# Mutating a nanobody against a Sphingomonas regulator of ribonuclease activity B domain protein

The target was a regulator of ribonuclease activity B domain-containing protein from Sphingomonas.

Target sequence: MTVSGADRSVLSQLKEHGDHPAVPRPVMHFFYGDRAELYDVAERLERPGWQEVELARGADDFRLVATKITDLLDNSVSEMMADVEQALSGLNVTYDGWETSIEKPN

Starting nanobody (numbered sequentially, without an antibody scheme): QVQLVESGGGLVQAGGSLRLSCAASGYTFNLKSMGWFRQAPGKEREGVAAMSLRHGATLYADSVKGRFTISRDKGKNTVYLQMDSLKPEDTATYYCAASLFWINDNNVDHWGQGTQVTVSS

Here is the predicted structure of the unmutated complex.
Amino acid sequence: MTVSGADRSVLSQLKEHGDHPAVPRPVMHFFYGDRAELYDVAERLERPGWQEVELARGADDFRLVATKITDLLDNSVSEMMADVEQALSGLNVTYDGWETSIEKPN
Amino acid sequence: QVQLVESGGGLVQAGGSLRLSCAASGYTFNLKSMGWFRQAPGKEREGVAAMSLRHGATLYADSVKGRFTISRDKGKNTVYLQMDSLKPEDTATYYCAASLFWINDNNVDHWGQGTQVTVSS
């Protein structure tokens, strides 16, 4: 599975601002939906590298923040996004992308 | 082109509370996160709390979890730091920070001027 154009754009912006993609970092993923389906997403993301950060009530629904500790090399991004796609399969859950920080080597 | 204006600092007794505010103005549409850092004399600046402006997700330093709460006005780039159960070790200059990415020590794009918080015993 290849890196999407949208993910490539984010990776390019991070690199432009000094990110070193080989450095592992927390990458936060945002999901919105009803509570029961978000629990299903969280269960499906019980995989290596994933940590559940927070389930919170939003304005009209609930929000799940799931965090993966990963580098941003192309294979790692592809694996991360495959995990997300598999977790969403068959659910009425809105995925609103991912956010992360700039990382520099020591 | 981005200005961060802090307010709400002051002197308070241990166990007391303060609420800091930071309003972001200018070209703010690209900001992804805002947060608070602090620096005590002779110490390095440290992150205190951060918030995603799109998602509302928050992160806290371990030393302030359960005592401090970051929040924001809906639809605005104004964030608040509610500081409860204050301790003398919370004494520091508190800085508002904003970033084009998820904020950390490496990627603050804009800093406020700082506001002093002093907690007496």

All structures and effects on binding here were computational predictions, not measurements.

## G56V and F101L

The binder's G56 in CDR2 grazed target R63, while its F101 in CDR3 packed against target Q13, L14, H17 and I102. G56V with F101L rendered the binder far less potent in the prediction.

No reliable bound arrangement emerged. Leucine may have covered the patch less well than a flat ring, or valine may have restricted a loop that needed glycine's flexibility.

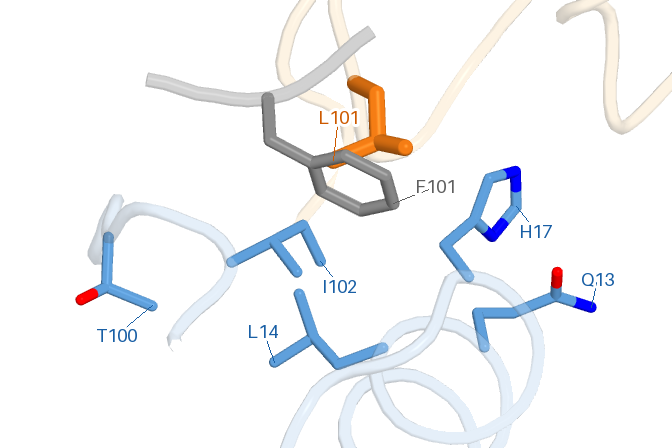
F101L is shown with target Q13, L14, H17, T100 and I102, with the old side chain gray, the new one orange and target residues blue. These views use one predicted model apiece and draw its polar contacts as dashes; only those that persist from model to model count as bonds in the text.

## K32I and N107Y

The binder's K32 in CDR1 had no consistent partner, and its N107 in CDR3 lay against target I102. For K32I with N107Y, the computed call was greatly improved binding, and this became the baseline.

I32 packed on target E99, and Y107 reached target H17 as well as I102. Binder N106 gained a hydrogen bond to target E103, while binder H55 lost one to target E99. The added packing probably helped, though neither mutation was tried alone.

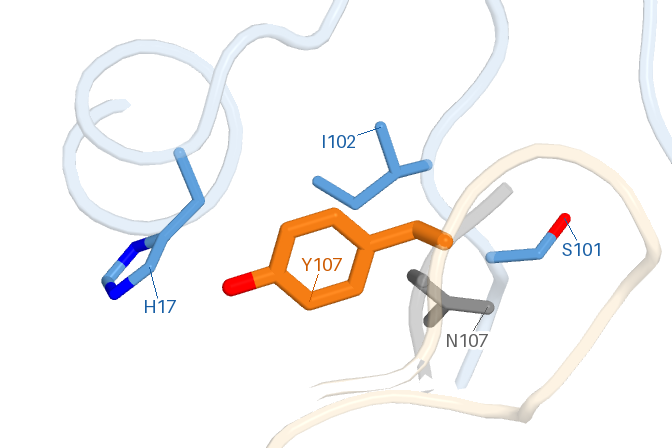
N107Y is shown with target H17, S101 and I102.

## F101Y and Y107F

The binder's F101 and Y107 both rested on target H17 and I102, with F101 also covering Q13 and L14. Carrying F101Y and Y107F, the nanobody was predicted to bind far more weakly than the baseline.

Y101 hydrogen-bonded to target H17 and the Q13 backbone, while F107 kept target I102 but lost H17. The new bonds may not have repaid the cost of taking a hydroxyl out of water, or the lost packing may have mattered more.

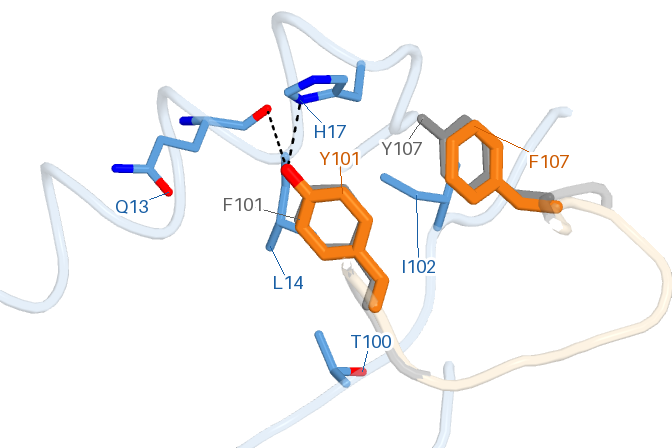
F101Y and Y107F are shown with target Q13, L14, H17, T100 and I102.

## N106L

The binder's N106 in CDR3 hydrogen-bonded to target E103. Under N106L, predicted affinity went down.

Leucine only brushed target I102, E103 and K104. Its side chain cannot donate a hydrogen bond, so it likely gave up a useful polar contact for little packing in return.

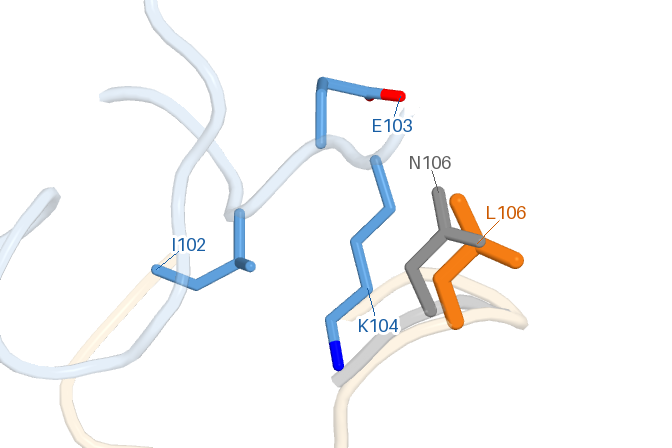
N106L is shown with target I102, E103 and K104.

## A57G and T58V

In CDR2, the binder's A57 lightly touched target F30, R63 and V65, and its T58 grazed target E54. A57G with T58V made the modelled binder much less potent.

G57 retained only a glancing contact with target R63, and V58 still grazed target E54. Such faint contacts did not explain so large a drop, although glycine may have loosened the loop.

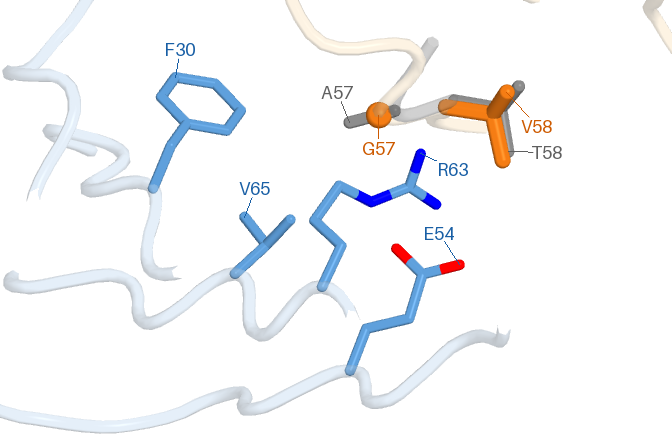
A57G and T58V are shown with target F30, E54, R63 and V65.

## R54K and F101R

The binder's R54 in CDR2 formed a salt bridge with target D96, and its F101 covered target Q13, L14, H17 and I102. The computed verdict on R54K with F101R was sharply weakened binding.

The complex could not be placed with confidence. Lysine preserved the charge at 54, so the likelier problem was a charged arginine against the greasy target L14 and I102.

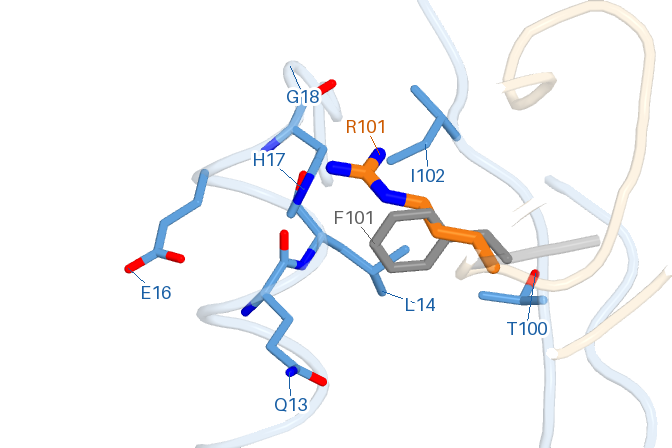
F101R, laid onto the earlier design's pose, is shown with target Q13, L14, E16, H17, G18, T100 and I102.

## H55D and L100T

The binder's H55 in CDR2 packed on target F30 and D96, hydrogen-bonded to Y32 and made a backbone hydrogen bond to R63. Its L100 in CDR3 skimmed target H17. With H55D and L100T, the nanobody was expected to be a far weaker binder than the baseline.

There was no dependable pose to inspect. Aspartate would remove the ring from target F30 and put a negative charge near D96, a plausible cause, though L100T may have contributed.

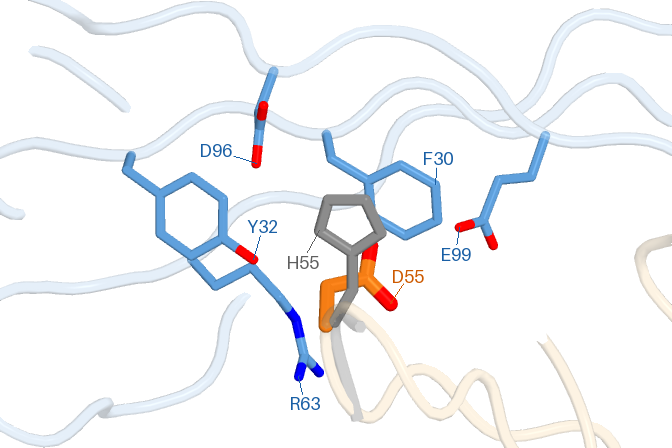
H55D, overlaid on the earlier design's pose, is shown with target F30, Y32, R63, D96 and E99.

## R54T and F101Y

Binder R54 was paired with target D96, and binder F101 sat on target Q13, L14, H17 and I102. Under R54T and F101Y, computed affinity fell steeply.

T54 hydrogen-bonded to target E99 in place of the salt bridge, and Y101 again bonded to target H17 and the Q13 backbone. Binder H55 traded its hydrogen bond with target Y32 for bonds to D96 and E99. The new bonds apparently could not offset the lost charge pair, a poorly suited hydroxyl, or both.

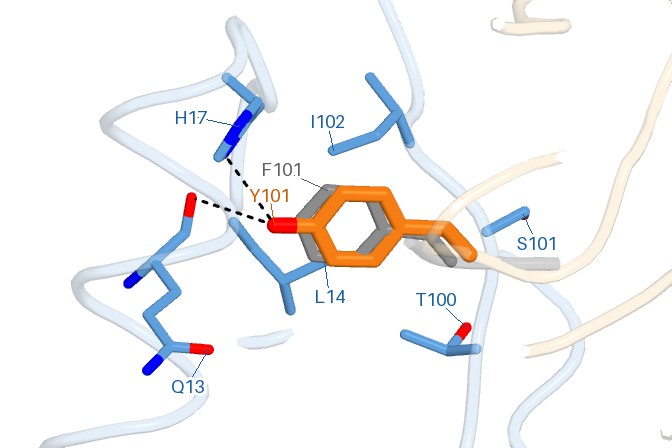
F101Y is shown with target Q13, L14, H17, T100, S101 and I102.

## G56E and L100R

The binder's G56 and L100 had only marginal contact with target R63 and H17, respectively. G56E with L100R rendered the binder more potent in the model, and the pair joined the baseline.

R100 packed on and hydrogen-bonded to target H17, and binder N106 gained a hydrogen bond to the target I102 backbone. E56 still only grazed target R63, with no salt bridge. The contacts pointed to arginine's reach and polar tip as the benefit, but E56 could not be ruled out.

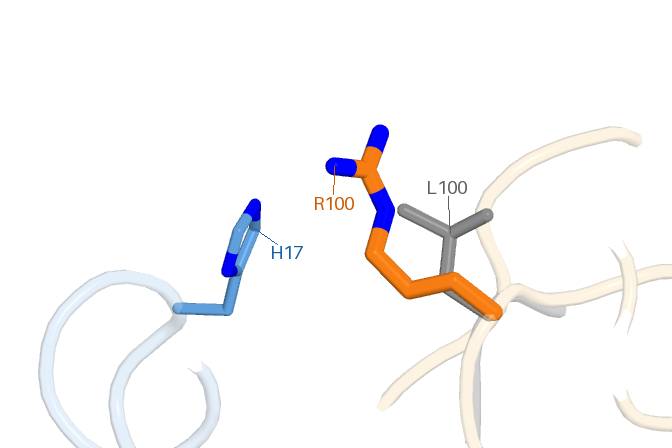
L100R is shown with target H17.

## R54Y and F101D

Binder R54 still bridged to target D96, and binder F101 still lay across target Q13, L14, H17 and I102. For R54Y with F101D, binding was predicted to be greatly weakened relative to the baseline.

No trustworthy pose was found. Tyrosine cannot form a salt bridge, and aspartate is costly to bury against nonpolar side chains, so either could have been responsible.

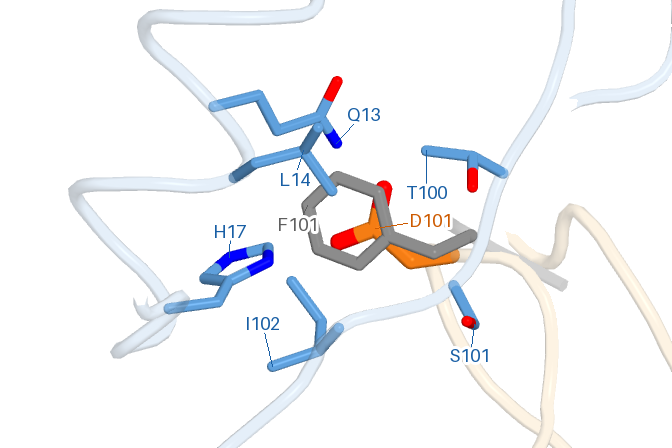
F101D is shown with target Q13, L14, H17, T100, S101 and I102.

## E56G and Y107N

These mutations restored starting residues where binder E56 brushed target R63 and binder Y107 packed on target H17 and I102. Carrying E56G and Y107N, the design was modelled as a much weaker binder than the baseline.

G56 still brushed target R63, but N107 reached only target I102. Binder H55 lost its packing on target Y32, and binder W102 lost its packing and hydrogen bond with target E99. This suggested that Y107 mattered, without isolating it.

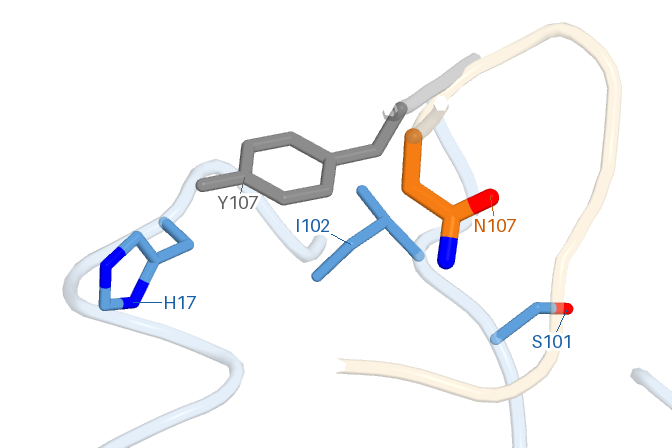
Y107N is shown with target H17, S101 and I102.

## R54K and N104M

Binder R54 paired with target D96. The binder's N104 in CDR3 packed on target S101 and hydrogen-bonded to S101, E103 and the I102 backbone. Under R54K and N104M, expected affinity dropped a long way.

K54 kept the salt bridge, whereas M104 packed on target P26 and S101 without hydrogen bonds. Binder W102 also lost target E99, and binder N106 lost its bond to the target I102 backbone. Removing the amide at 104 was the more likely cause.

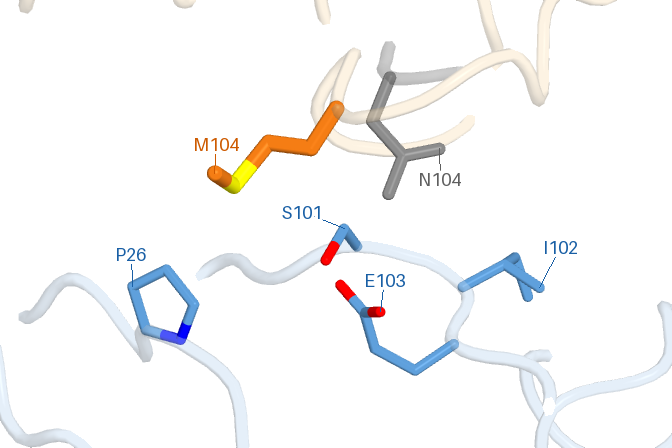
N104M is shown with target P26, S101, I102 and E103.

## W102I

The binder's W102 in CDR3 packed on target M28, E99, T100 and S101, hydrogen-bonded to E99, and paired backbone to backbone with T100. W102I made the binder more potent by prediction and was carried into the baseline.

Isoleucine kept the same packing partners and backbone pairing, losing only the bond to target E99. The contacts alone did not explain the gain. A compact, beta-branched side chain may have fitted more easily or favored the extended backbone that such pairing needs.

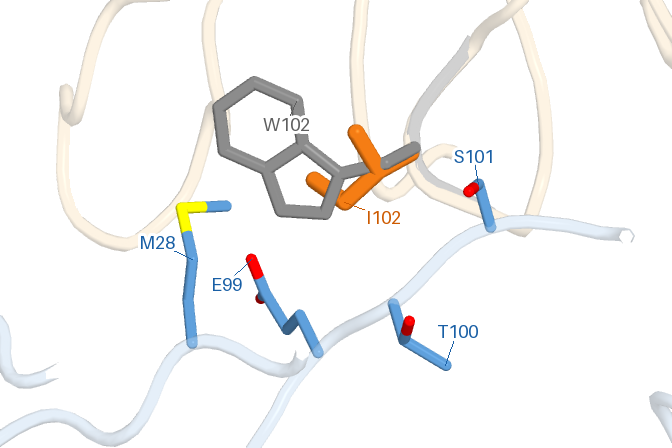
W102I is shown with target M28, E99, T100 and S101.

## I102T and Y107Q

The binder's I102 packed on target M28, E99, T100 and S101, and its Y107 on target H17 and I102. The computed call for I102T with Y107Q was weaker binding than the baseline.

T102 kept the backbone pairing and added a hydrogen bond to the target T100 backbone, but lost target M28 and E99. Q107 lost target H17. Both changes shed packing, which probably outweighed the extra bond.

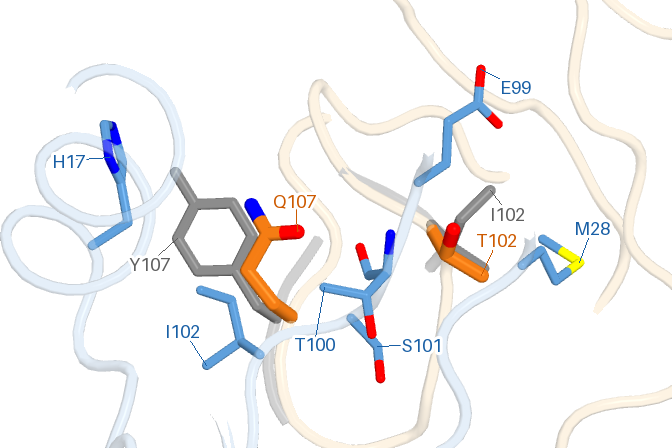
I102T and Y107Q are shown with target H17, M28, E99, T100, S101 and I102.

## F101A

The binder's F101 spanned target I102 and the helix residues Q13, L14 and H17. With F101A alone, the nanobody was predicted to be a weaker binder than the baseline.

Alanine touched target S101 and I102 but not the helix. Binder N104 and N106 lost their bonds to the target I102 backbone, and N106 its packing there, suggesting that the ring also steadied CDR3. The drop was milder than for the double mutants involving 101, where unsuitable side chains or the second mutations may have cost more.

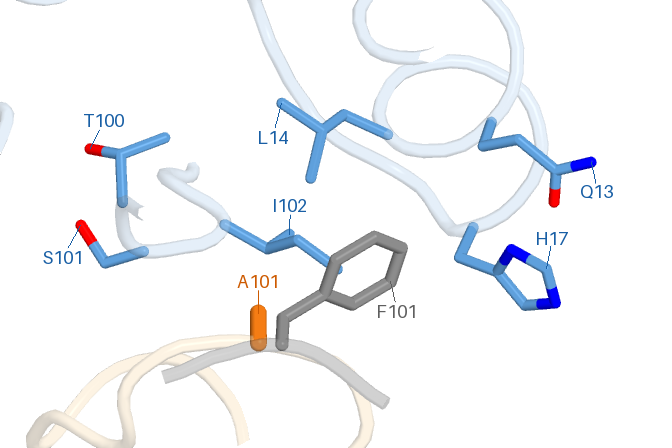
F101A is shown with target Q13, L14, H17, T100, S101 and I102.

## A57I and N104S

Binder A57 now packed on target F30, while binder N104 packed on target S101 and hydrogen-bonded to it and the I102 backbone. Under A57I and N104S, modelled affinity went down sharply.

I57 packed on target F30, R63 and V65, while S104 kept only the bond to the target I102 backbone. Serine may have been too short to hold target S101, or isoleucine may have crowded the strands despite its added contacts.

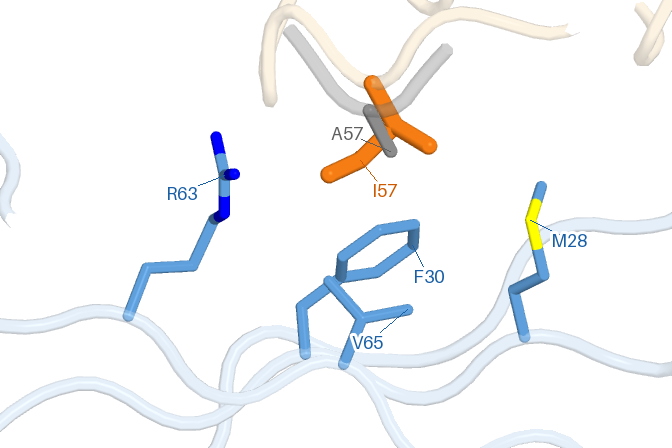
A57I is shown with target M28, F30, R63 and V65.

## What this target wants from a binder

The best design carried K32I, G56E, L100R, W102I and N107Y. It had a confidently modelled interface and was predicted to bind far better than the start.

Final sequence: QVQLVESGGGLVQAGGSLRLSCAASGYTFNLISMGWFRQAPGKEREGVAAMSLRHEATLYADSVKGRFTISRDKGKNTVYLQMDSLKPEDTATYYCAASRFIINDNYVDHWGQGTQVTVSS

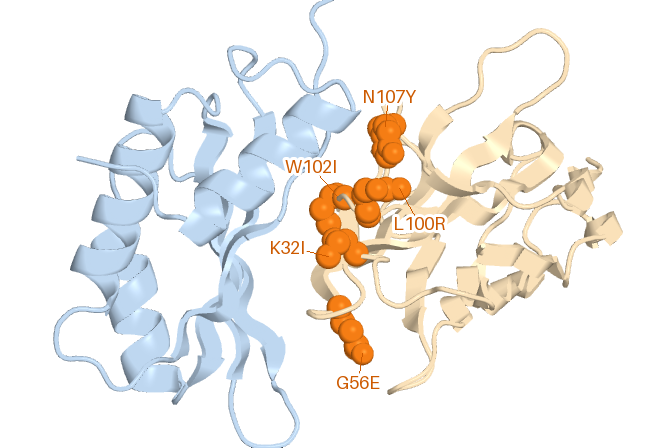
The final complex is shown with the target pale blue, the binder pale orange and side chains differing from the start as orange spheres.

In CDR3, the predictions favored phenylalanine at binder 101 between the target helix and I102, with R100 and Y107 also engaging target H17. At binder 102 they preferred compact, hydrophobic isoleucine over tryptophan, packing on target M28 and pairing with the T100 backbone. At binder 104 and 106 they favored asparagines that hydrogen-bonded along target S101 to E103.

In CDR2, the favored design kept R54 opposite target D96, H55 against target F30 and Y32, and a small A57 on target F30. Binder S52 (never varied) and CDR1's I32 met target E99, while E56 had no clear interface role.

The predictions argued against nonpolar residues at binder 104 or 106, losing the charge at 54, an acid at 55, and replacing F101 or Y107. Extra hydrogen bonds did not compensate when packing or the salt bridge was lost. Only N106L, W102I and F101A were tried singly, so the other preferences remained inferences from paired mutations.